The target is a nucleotidyltransferase domain-containing protein from the TACK group.

Target sequence: MDKHIIMDALERRKIHDNLGSYLEKIKMLILKVDPKAEIYLFGSVAEKKHTYSSDVDILVVTKENKLKILNELVKEEFTNFFEIHIKKPEEIGWYKKMAKLIRIF

Starting minibinder: MLSLEEFARQISRRYKLFSDDDQAALFAIFQKIAKAAAKDPGGRDSAARKFRRVLRQLSSDDDDDEETRADIQEVLQIFEKNRGGFRLEQ

In silico complex, binder last:
Amino acid sequence: MDKHIIMDALERRKIHDNLGSYLEKIKMLILKVDPKAEIYLFGSVAEKKHTYSSDVDILVVTKENKLKILNELVKEEFTNFFEIHIKKPEEIGWYKKMAKLIRIF
Amino acid sequence: MLSLEEFARQISRRYKLFSDDDQAALFAIFQKIAKAAAKDPGGRDSAARKFRRVLRQLSSDDDDDEETRADIQEVLQIFEKNRGGFRLEQ
């Protein structure tokens, strides 16, 4: 048993209880690299099927190099609890067809 | 045992990151993850999640494949064995 399971559960709860604030932080990290990026919620949170144990699914649509986005995200510990998908505009066909996307801003 | 830099070069070759900018960016990401892990009591698990996320982003598709899962396992093994080189005390 990883003794950090309790710490992760507390942080995940904090994120879900304050989701708007954390989404704003993610927005600022991403827009630093690409001010024209589009950012969406999807998955269980967007479909209102989530639990506190769920990661928050984020789709980032950007023409910029995904490694530059990743470099900013890894600076912050809380981003570990988000499932972040970084895609170019031409790569999002599946998401538009199969997922409920809620644009964040 | 590979160093983190040697592993980053190996991953760069495997995922065809040919530009100097991409290779430098990947190594910088790995360095940030390792440095943060060295400072935190729970840093090993945080690092594992961050390495997993980075490797999944390098994959040619959205789903993990066997090669991506193997790379995730390899970097986790490198991090665990190098934990002695990343002292937990400051």

Every structure here, and every effect on binding, comes from computation rather than experiment.

The first mutant changes the binder's arginine 49 to alanine, arginine 56 to lysine and glutamine 73 to asparagine, and binding is predicted to suffer. On helix 3, Ala49 gives up a salt bridge to the target's Asp8, while Lys56 keeps the one to its Glu83. Position 73 makes no steady contact either way, so the lost bridge is the likeliest cost.

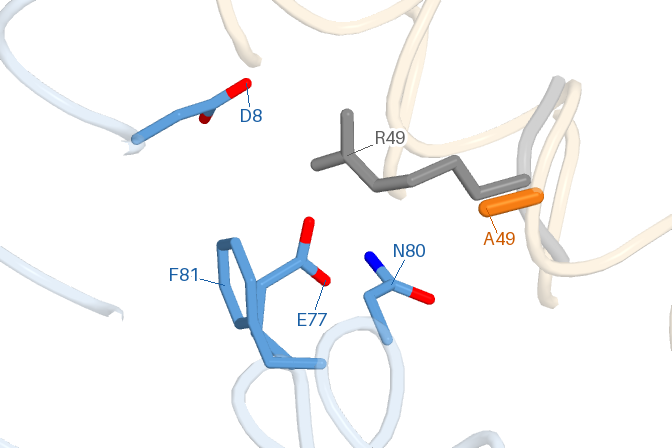
Arginine 49 to alanine near the target's Asp8 and Asn80, with the old side chain gray, the new one orange and target residues blue. The close-ups each come from a single predicted structure, whose polar contacts are dashed; the text follows the consensus of the predictions, so the two can differ.

With glycine 42 to tyrosine and glutamine 57 to leucine, the modelled association deteriorates. Tyr42, in a loop, leans on the target's His4. Leu57 adds packing against the target's Lys66 but cannot replace glutamine's hydrogen bond to the Ile84 backbone, and the binder's Ser46 lets go of the target's Glu77. The new packing may not repay those losses.

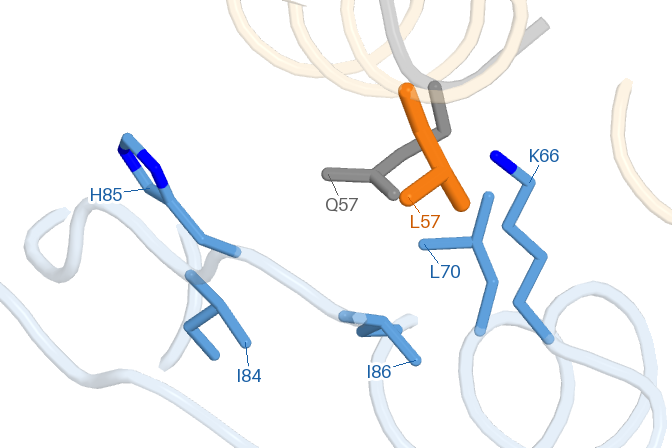
Glutamine 57 to leucine beside the target's Lys66, Leu70, Ile84 and Ile86.

Swapping lysine 50 to asparagine and arginine 53 to serine should leave predicted binding about the same. Asn50 takes over hydrogen bonding to the target's Thr79 from position 53, but a salt bridge to its Glu77 and several other contacts disappear. The contacts don't explain why this costs so little, and the starting design stays the incumbent.

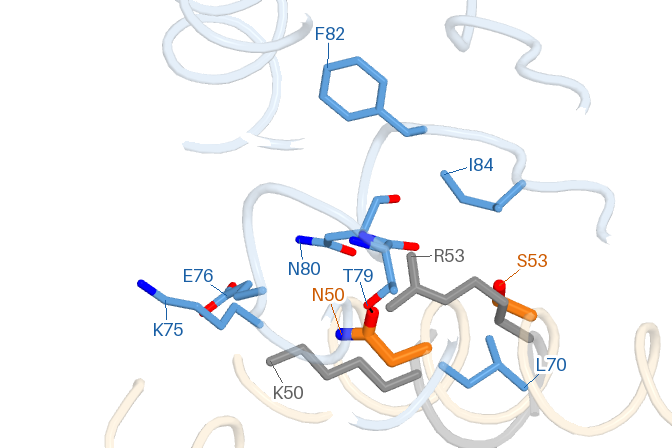
Lysine 50 to asparagine and arginine 53 to serine near the target's Thr79 and Asn80.

As for aspartate 21 to glutamate, lysine 32 to threonine and arginine 53 to lysine, predicted binding improves. On helix 2, the longer Glu21 reaches the target's Lys68 for a salt bridge, while Thr32 preserves the old contacts. Lys53 leaves the target's Thr79 to pair with Glu83 and hydrogen bond to the Phe82 backbone. The two new charge pairs plausibly outweigh one lost between the binder's Lys50 and the target's Glu77. All three swaps enter the incumbent.

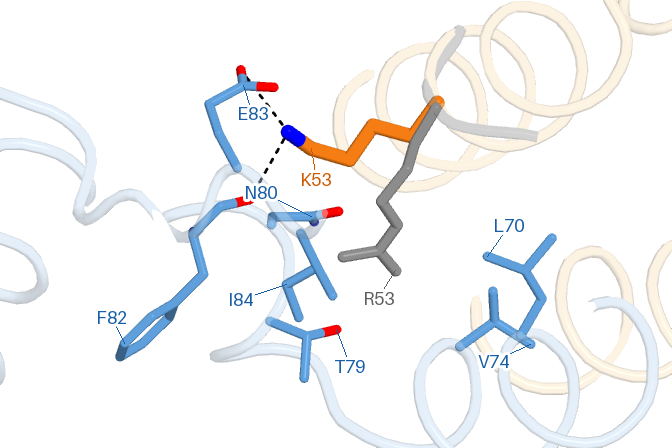
Arginine 53 to lysine among the target's Thr79, Asn80, Phe82 and Glu83.

With isoleucine 29 to tyrosine, valine 54 to methionine and glutamine 57 to glutamate, the computed association falls off sharply, leaving no reliable pose. The binder's Ile29 had nestled against the target's Leu67, Leu70, Asn71 and Val74, where tyrosine may be too bulky. Glutamate also cannot donate a hydrogen bond to the target's Ile84 backbone.

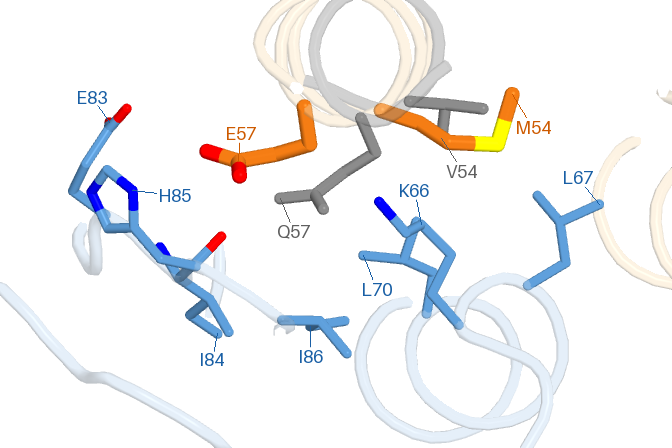
Glutamine 57 to glutamate and valine 54 to methionine near the target's Leu70 and Ile84.

Changing glutamate 21 to tryptophan, aspartate 22 to serine, alanine 25 to phenylalanine and proline 41 to threonine should make binding far weaker, and the model finds no convincing arrangement. The acids had held the target's Lys68 and Asn65. Removing both while setting two large rings near its Leu67 may be too much for this end of helix 2.

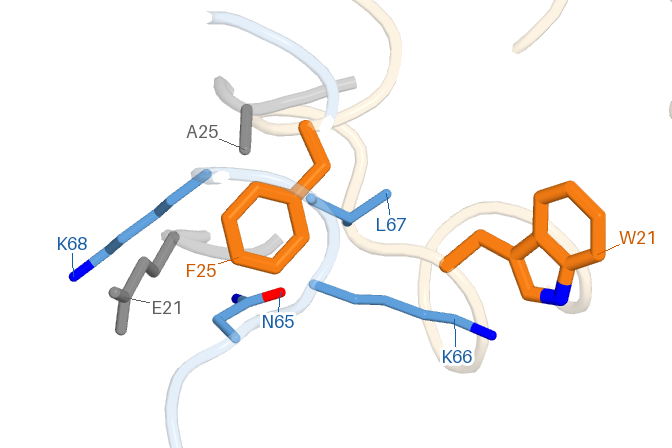
Glutamate 21 to tryptophan and alanine 25 to phenylalanine, overlaid on the incumbent's pose by the target's Leu67 and Lys68.

For glutamate 21 to phenylalanine, aspartate 22 to glutamate and isoleucine 29 to valine, predicted binding suffers badly. With no trustworthy pose, only the old contacts offer clues: phenylalanine cannot form the salt bridge to the target's Lys68, and valine offers less surface to its Leu70 and Val74.

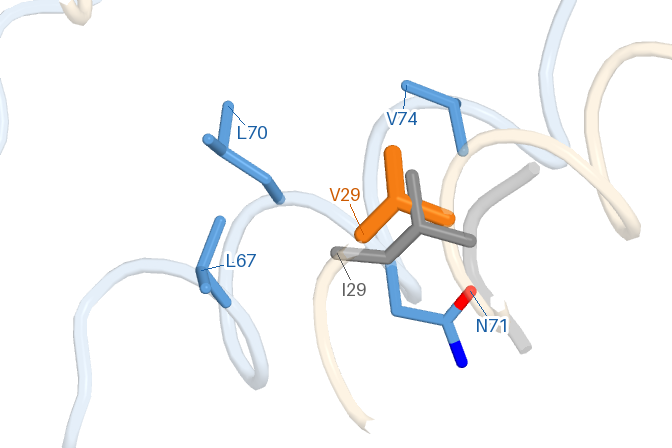
Isoleucine 29 to valine facing the target's Leu67, Leu70, Asn71 and Val74.

With threonine 32 to aspartate, glycine 42 to arginine, valine 54 to lysine and glutamine 57 to histidine, the modelled association deteriorates so far that the binder's placement is uncertain. Positions 32 and 54 both lay by the target's Val74, and charges beside that hydrophobic residue probably pay a price for shedding water.

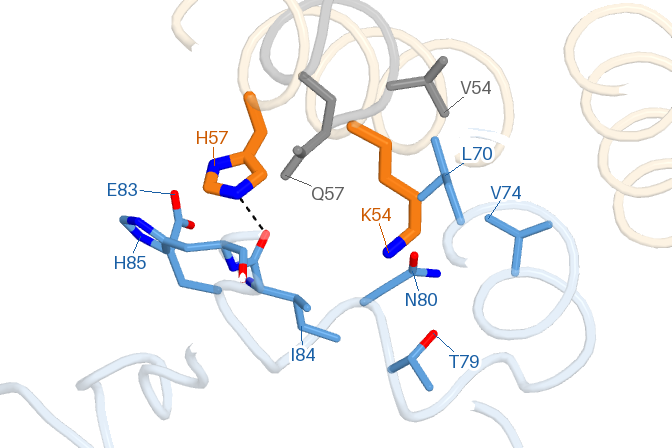
Glutamine 57 to histidine and valine 54 to lysine near the target's Leu70, Val74 and Ile84.

Introducing leucine 17 to glycine, isoleucine 33 to threonine, serine 46 to glutamate and arginine 49 to serine is expected to weaken binding greatly. No dependable pose emerges. The binder's Ser46 had hydrogen bonded to the target's Glu77, which a glutamate would tend to repel. The other swaps shrink side chains that met the target's Leu67, Val74 and Asp8.

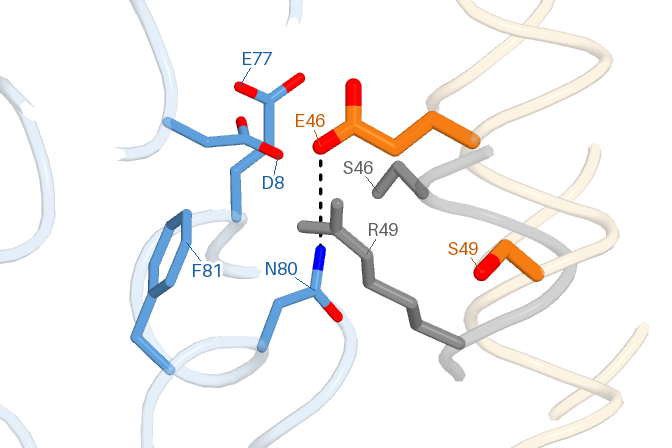
Serine 46 to glutamate and arginine 49 to serine by the target's Asp8, Glu77 and Asn80.

When it comes to serine 46 to leucine, arginine 49 to leucine, lysine 50 to asparagine and leucine 58 to tryptophan, computed binding drops steeply, without a settled pose. The two new leucines cannot reproduce polar bonds to the target's Glu77, Asn80 and Asp8. Asn50 was tolerated in an earlier mutant, so suspicion falls more on its companions.

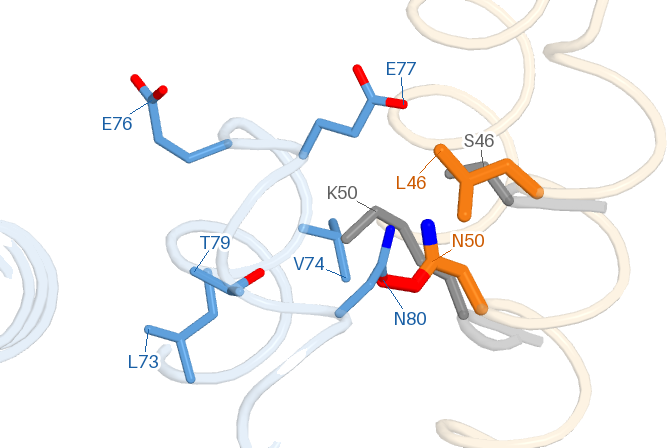
Lysine 50 to asparagine and serine 46 to leucine near the target's Glu77, Thr79 and Asn80.

With glutamate 21 to glutamine, arginine 49 to serine, lysine 50 to glutamate and glutamine 57 to glutamate, the predicted association weakens drastically and the docking becomes unreliable. The charge pairs with the target's Lys68 and Asp8 are removed, and helix 3 turns more negative opposite its Glu77 and Glu83, probably inviting repulsion.

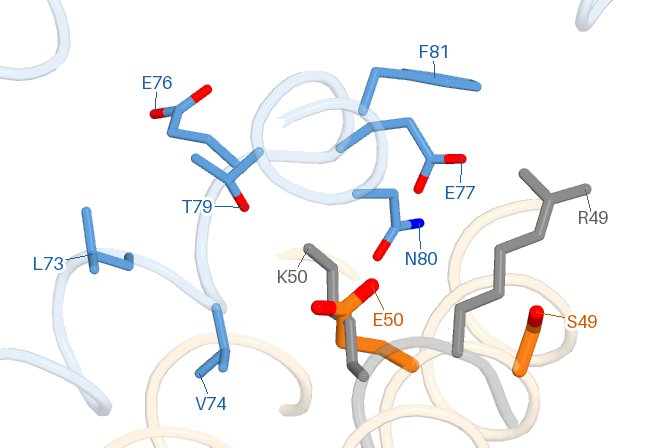
Lysine 50 to glutamate and arginine 49 to serine, overlaid on the incumbent's pose near the target's Glu77 and Asn80.

Adding threonine 32 to serine and glutamine 57 to leucine should make binding weaker in the model. Ser32, one methyl group smaller, only grazes the target's Asn71 and Val74. Leu57 again trades the hydrogen bond to the target's Ile84 for more packing. Both leucine mutants fall short, though neither tests that swap alone.

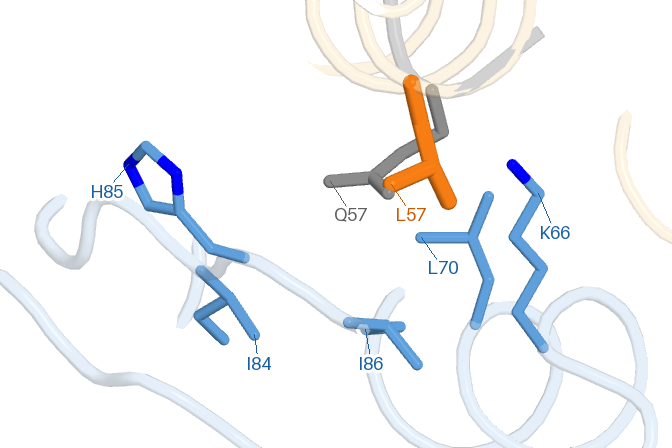
Glutamine 57 to leucine alongside the target's Lys66, Leu70 and Ile86.

As for leucine 2 to methionine, phenylalanine 30 to glutamine, aspartate 40 to asparagine and aspartate 45 to arginine, predicted binding suffers heavily. The contacts hardly explain it: Arg45 gains bonds to the target's His4 and Asp8, and Asn40 relieves a like-charge encounter with its Glu77, although the binder's Gln57 loses a backbone bond to the target's Lys66. Phe30 had no steady target contact and may instead support the binder's own core.

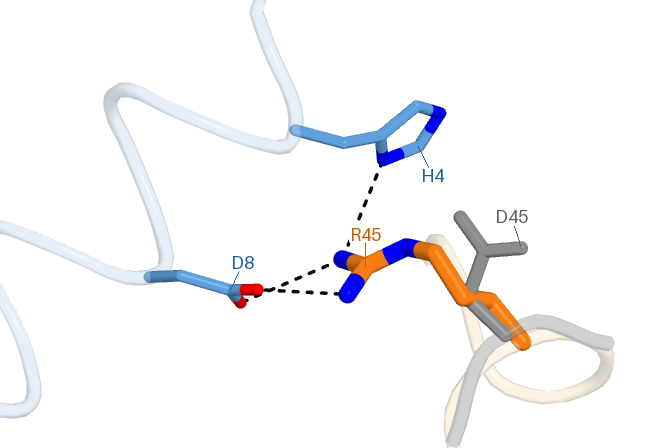
Aspartate 45 to arginine next to the target's His4 and Asp8.

With isoleucine 29 to lysine and valine 54 to isoleucine, the computed association deteriorates severely, and no credible pose remains. The swap at 54 is conservative, so the likelier cause is a charge driven against the target's Leu67, Leu70 and Val74. Every mutant replacing the binder's Ile29 has fared very poorly, always alongside other swaps.

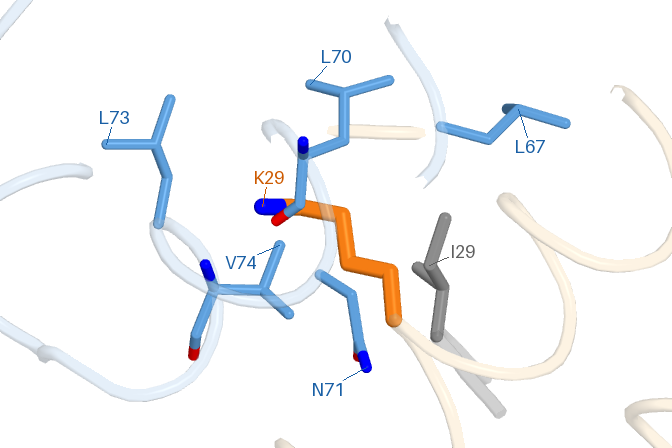
Isoleucine 29 to lysine, overlaid on the incumbent's pose against the target's Leu67, Leu70 and Val74.

Swapping alanine 25 to leucine and alanine 36 to glutamine should make predicted binding tighter. Where alanine touched only the target's Leu67, Leu25 also reaches Lys68 and Asn71. Gln36 adds a hydrogen bond to the target's Val74 backbone and rests against Glu77. The binder's Ile29 and Thr32 give up some contacts, but filling space on either side of them apparently compensates. Both swaps join the incumbent.

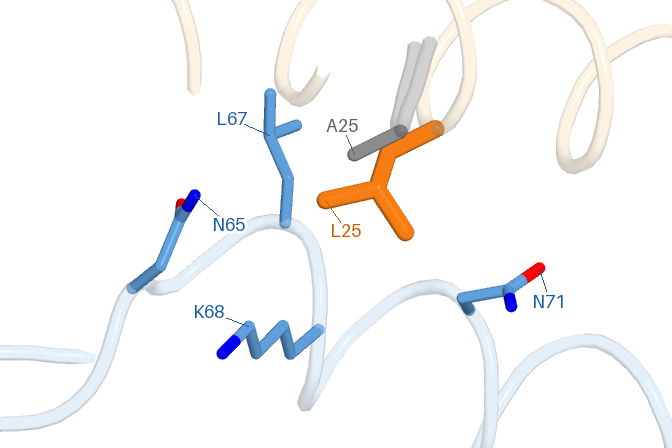
Alanine 25 to leucine among the target's Leu67, Lys68 and Asn71.

For aspartate 22 to leucine, alanine 28 to asparagine and aspartate 61 to alanine, modelled binding is far poorer and the pose uncertain. The binder's Asp22 had hydrogen bonded to the target's Asn65, and its Asp61 had paired with the target's Lys87. Neither replacement can do that work, which may explain the drop.

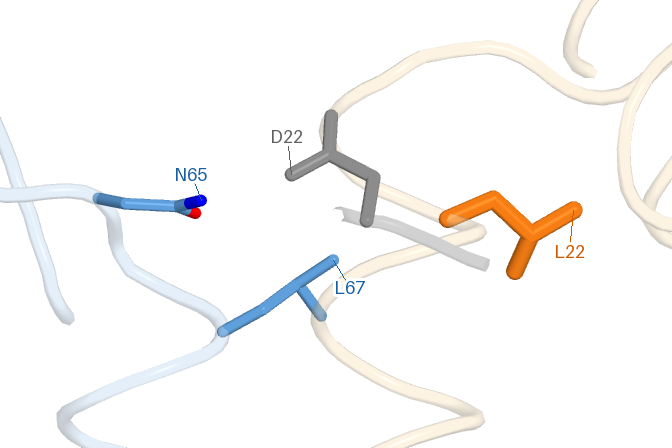
Aspartate 22 to leucine, overlaid on the incumbent's pose beside the target's Asn65 and Leu67.

With leucine 25 to methionine and lysine 50 to serine, the association seems to deteriorate in the prediction. Met25 keeps the target's Leu67 and Lys68 but misses Asn71, perhaps fitting less snugly than branched leucine. Ser50 exchanges packing on the target's Asn80 for a hydrogen bond and removes a positive charge near its Glu77. Either swap could be responsible.

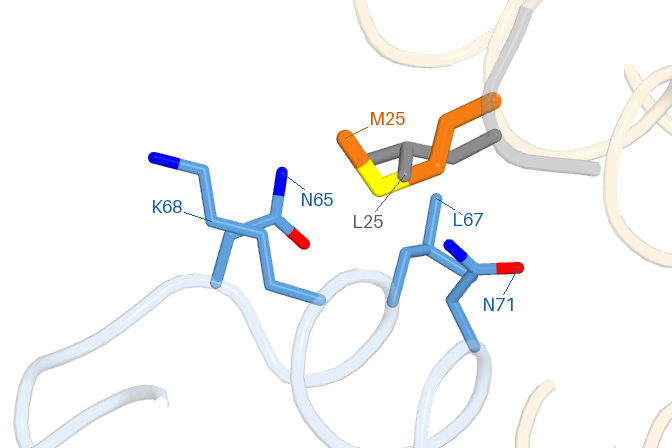
Leucine 25 to methionine by the target's Leu67, Lys68 and Asn71.

Adding glutamine 57 to methionine, serine 60 to alanine, aspartate 62 to glutamate and arginine 87 to glycine is expected to tighten binding. Met57 packs against the target's Lys66, Leu70 and Ile86, while Glu62 and the neighboring Asp63, in a binder loop, settle against the target's Trp94, with Glu62 also reaching Tyr95. The binder's Lys50 regains its bridge to the target's Glu77, and Ala60 and Gly87 make little or no contact. Leucine at 57 touched the same residues in poorer mutants, so the gain may lie in methionine's flexibility or in the loop. All four swaps are kept.

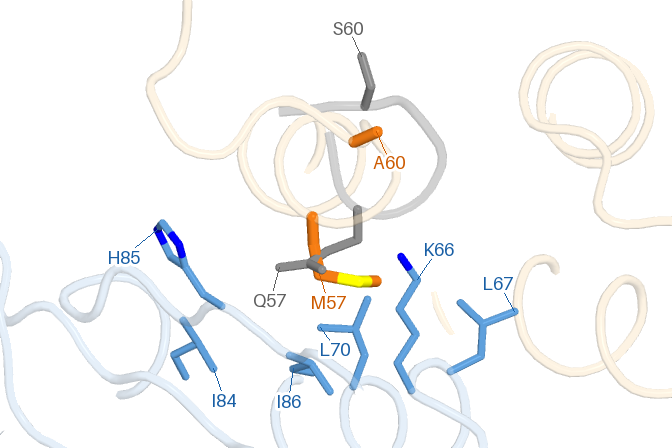
Glutamine 57 to methionine and serine 60 to alanine near the target's Lys66, Leu70 and Ile86.

That mutant is the best overall, with a confidently modelled interface and far better predicted binding than the start.

Final sequence: MLSLEEFARQISRRYKLFSDEDQALLFAIFQTIAKQAAKDPGGRDSAARKFRKVLRMLSADEDDDEETRADIQEVLQIFEKNRGGFGLEQ

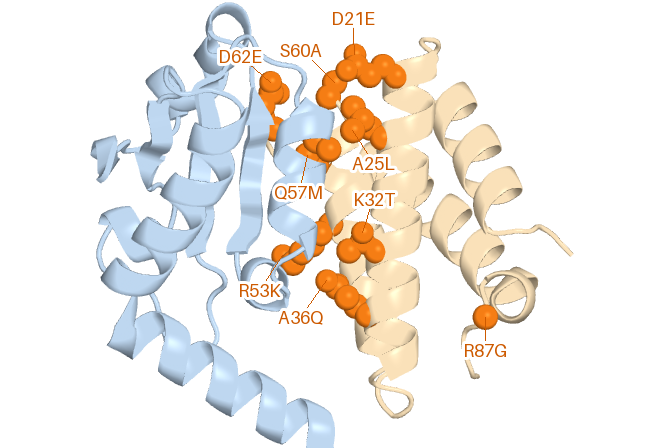
The final complex, with the target pale blue, the binder pale orange and side chains that differ from the start as orange spheres.

The predictions favor a binder that covers the target's Leu67, Leu70 and Val74 with medium-sized hydrophobic side chains: Leu25 and Ile29 on helix 2, Val54 and Met57 on helix 3. Beside these, the binder's Thr32 packs on the target's Val74, and Gln36 hydrogen bonds to that residue's backbone.

Around this center, they favor matched polar groups. Acids at binder positions 21 and 22 meet the target's Lys68 and Asn65. Long, positive side chains at 49, 50, 53 and 56 face the target's acidic Asp55, Glu77 and Glu83, and the binder's Glu62 extends the interface to the target's Trp94 and Tyr95.

Because the swaps came in groups, the warnings are inferences. The predictions disfavor charges against the hydrophobic patch, large rings at binder positions 21, 25 and 29, new acids on the target-facing side of helix 3, the loss of Asp22, and polar replacements for likely core residues such as the binder's Phe30.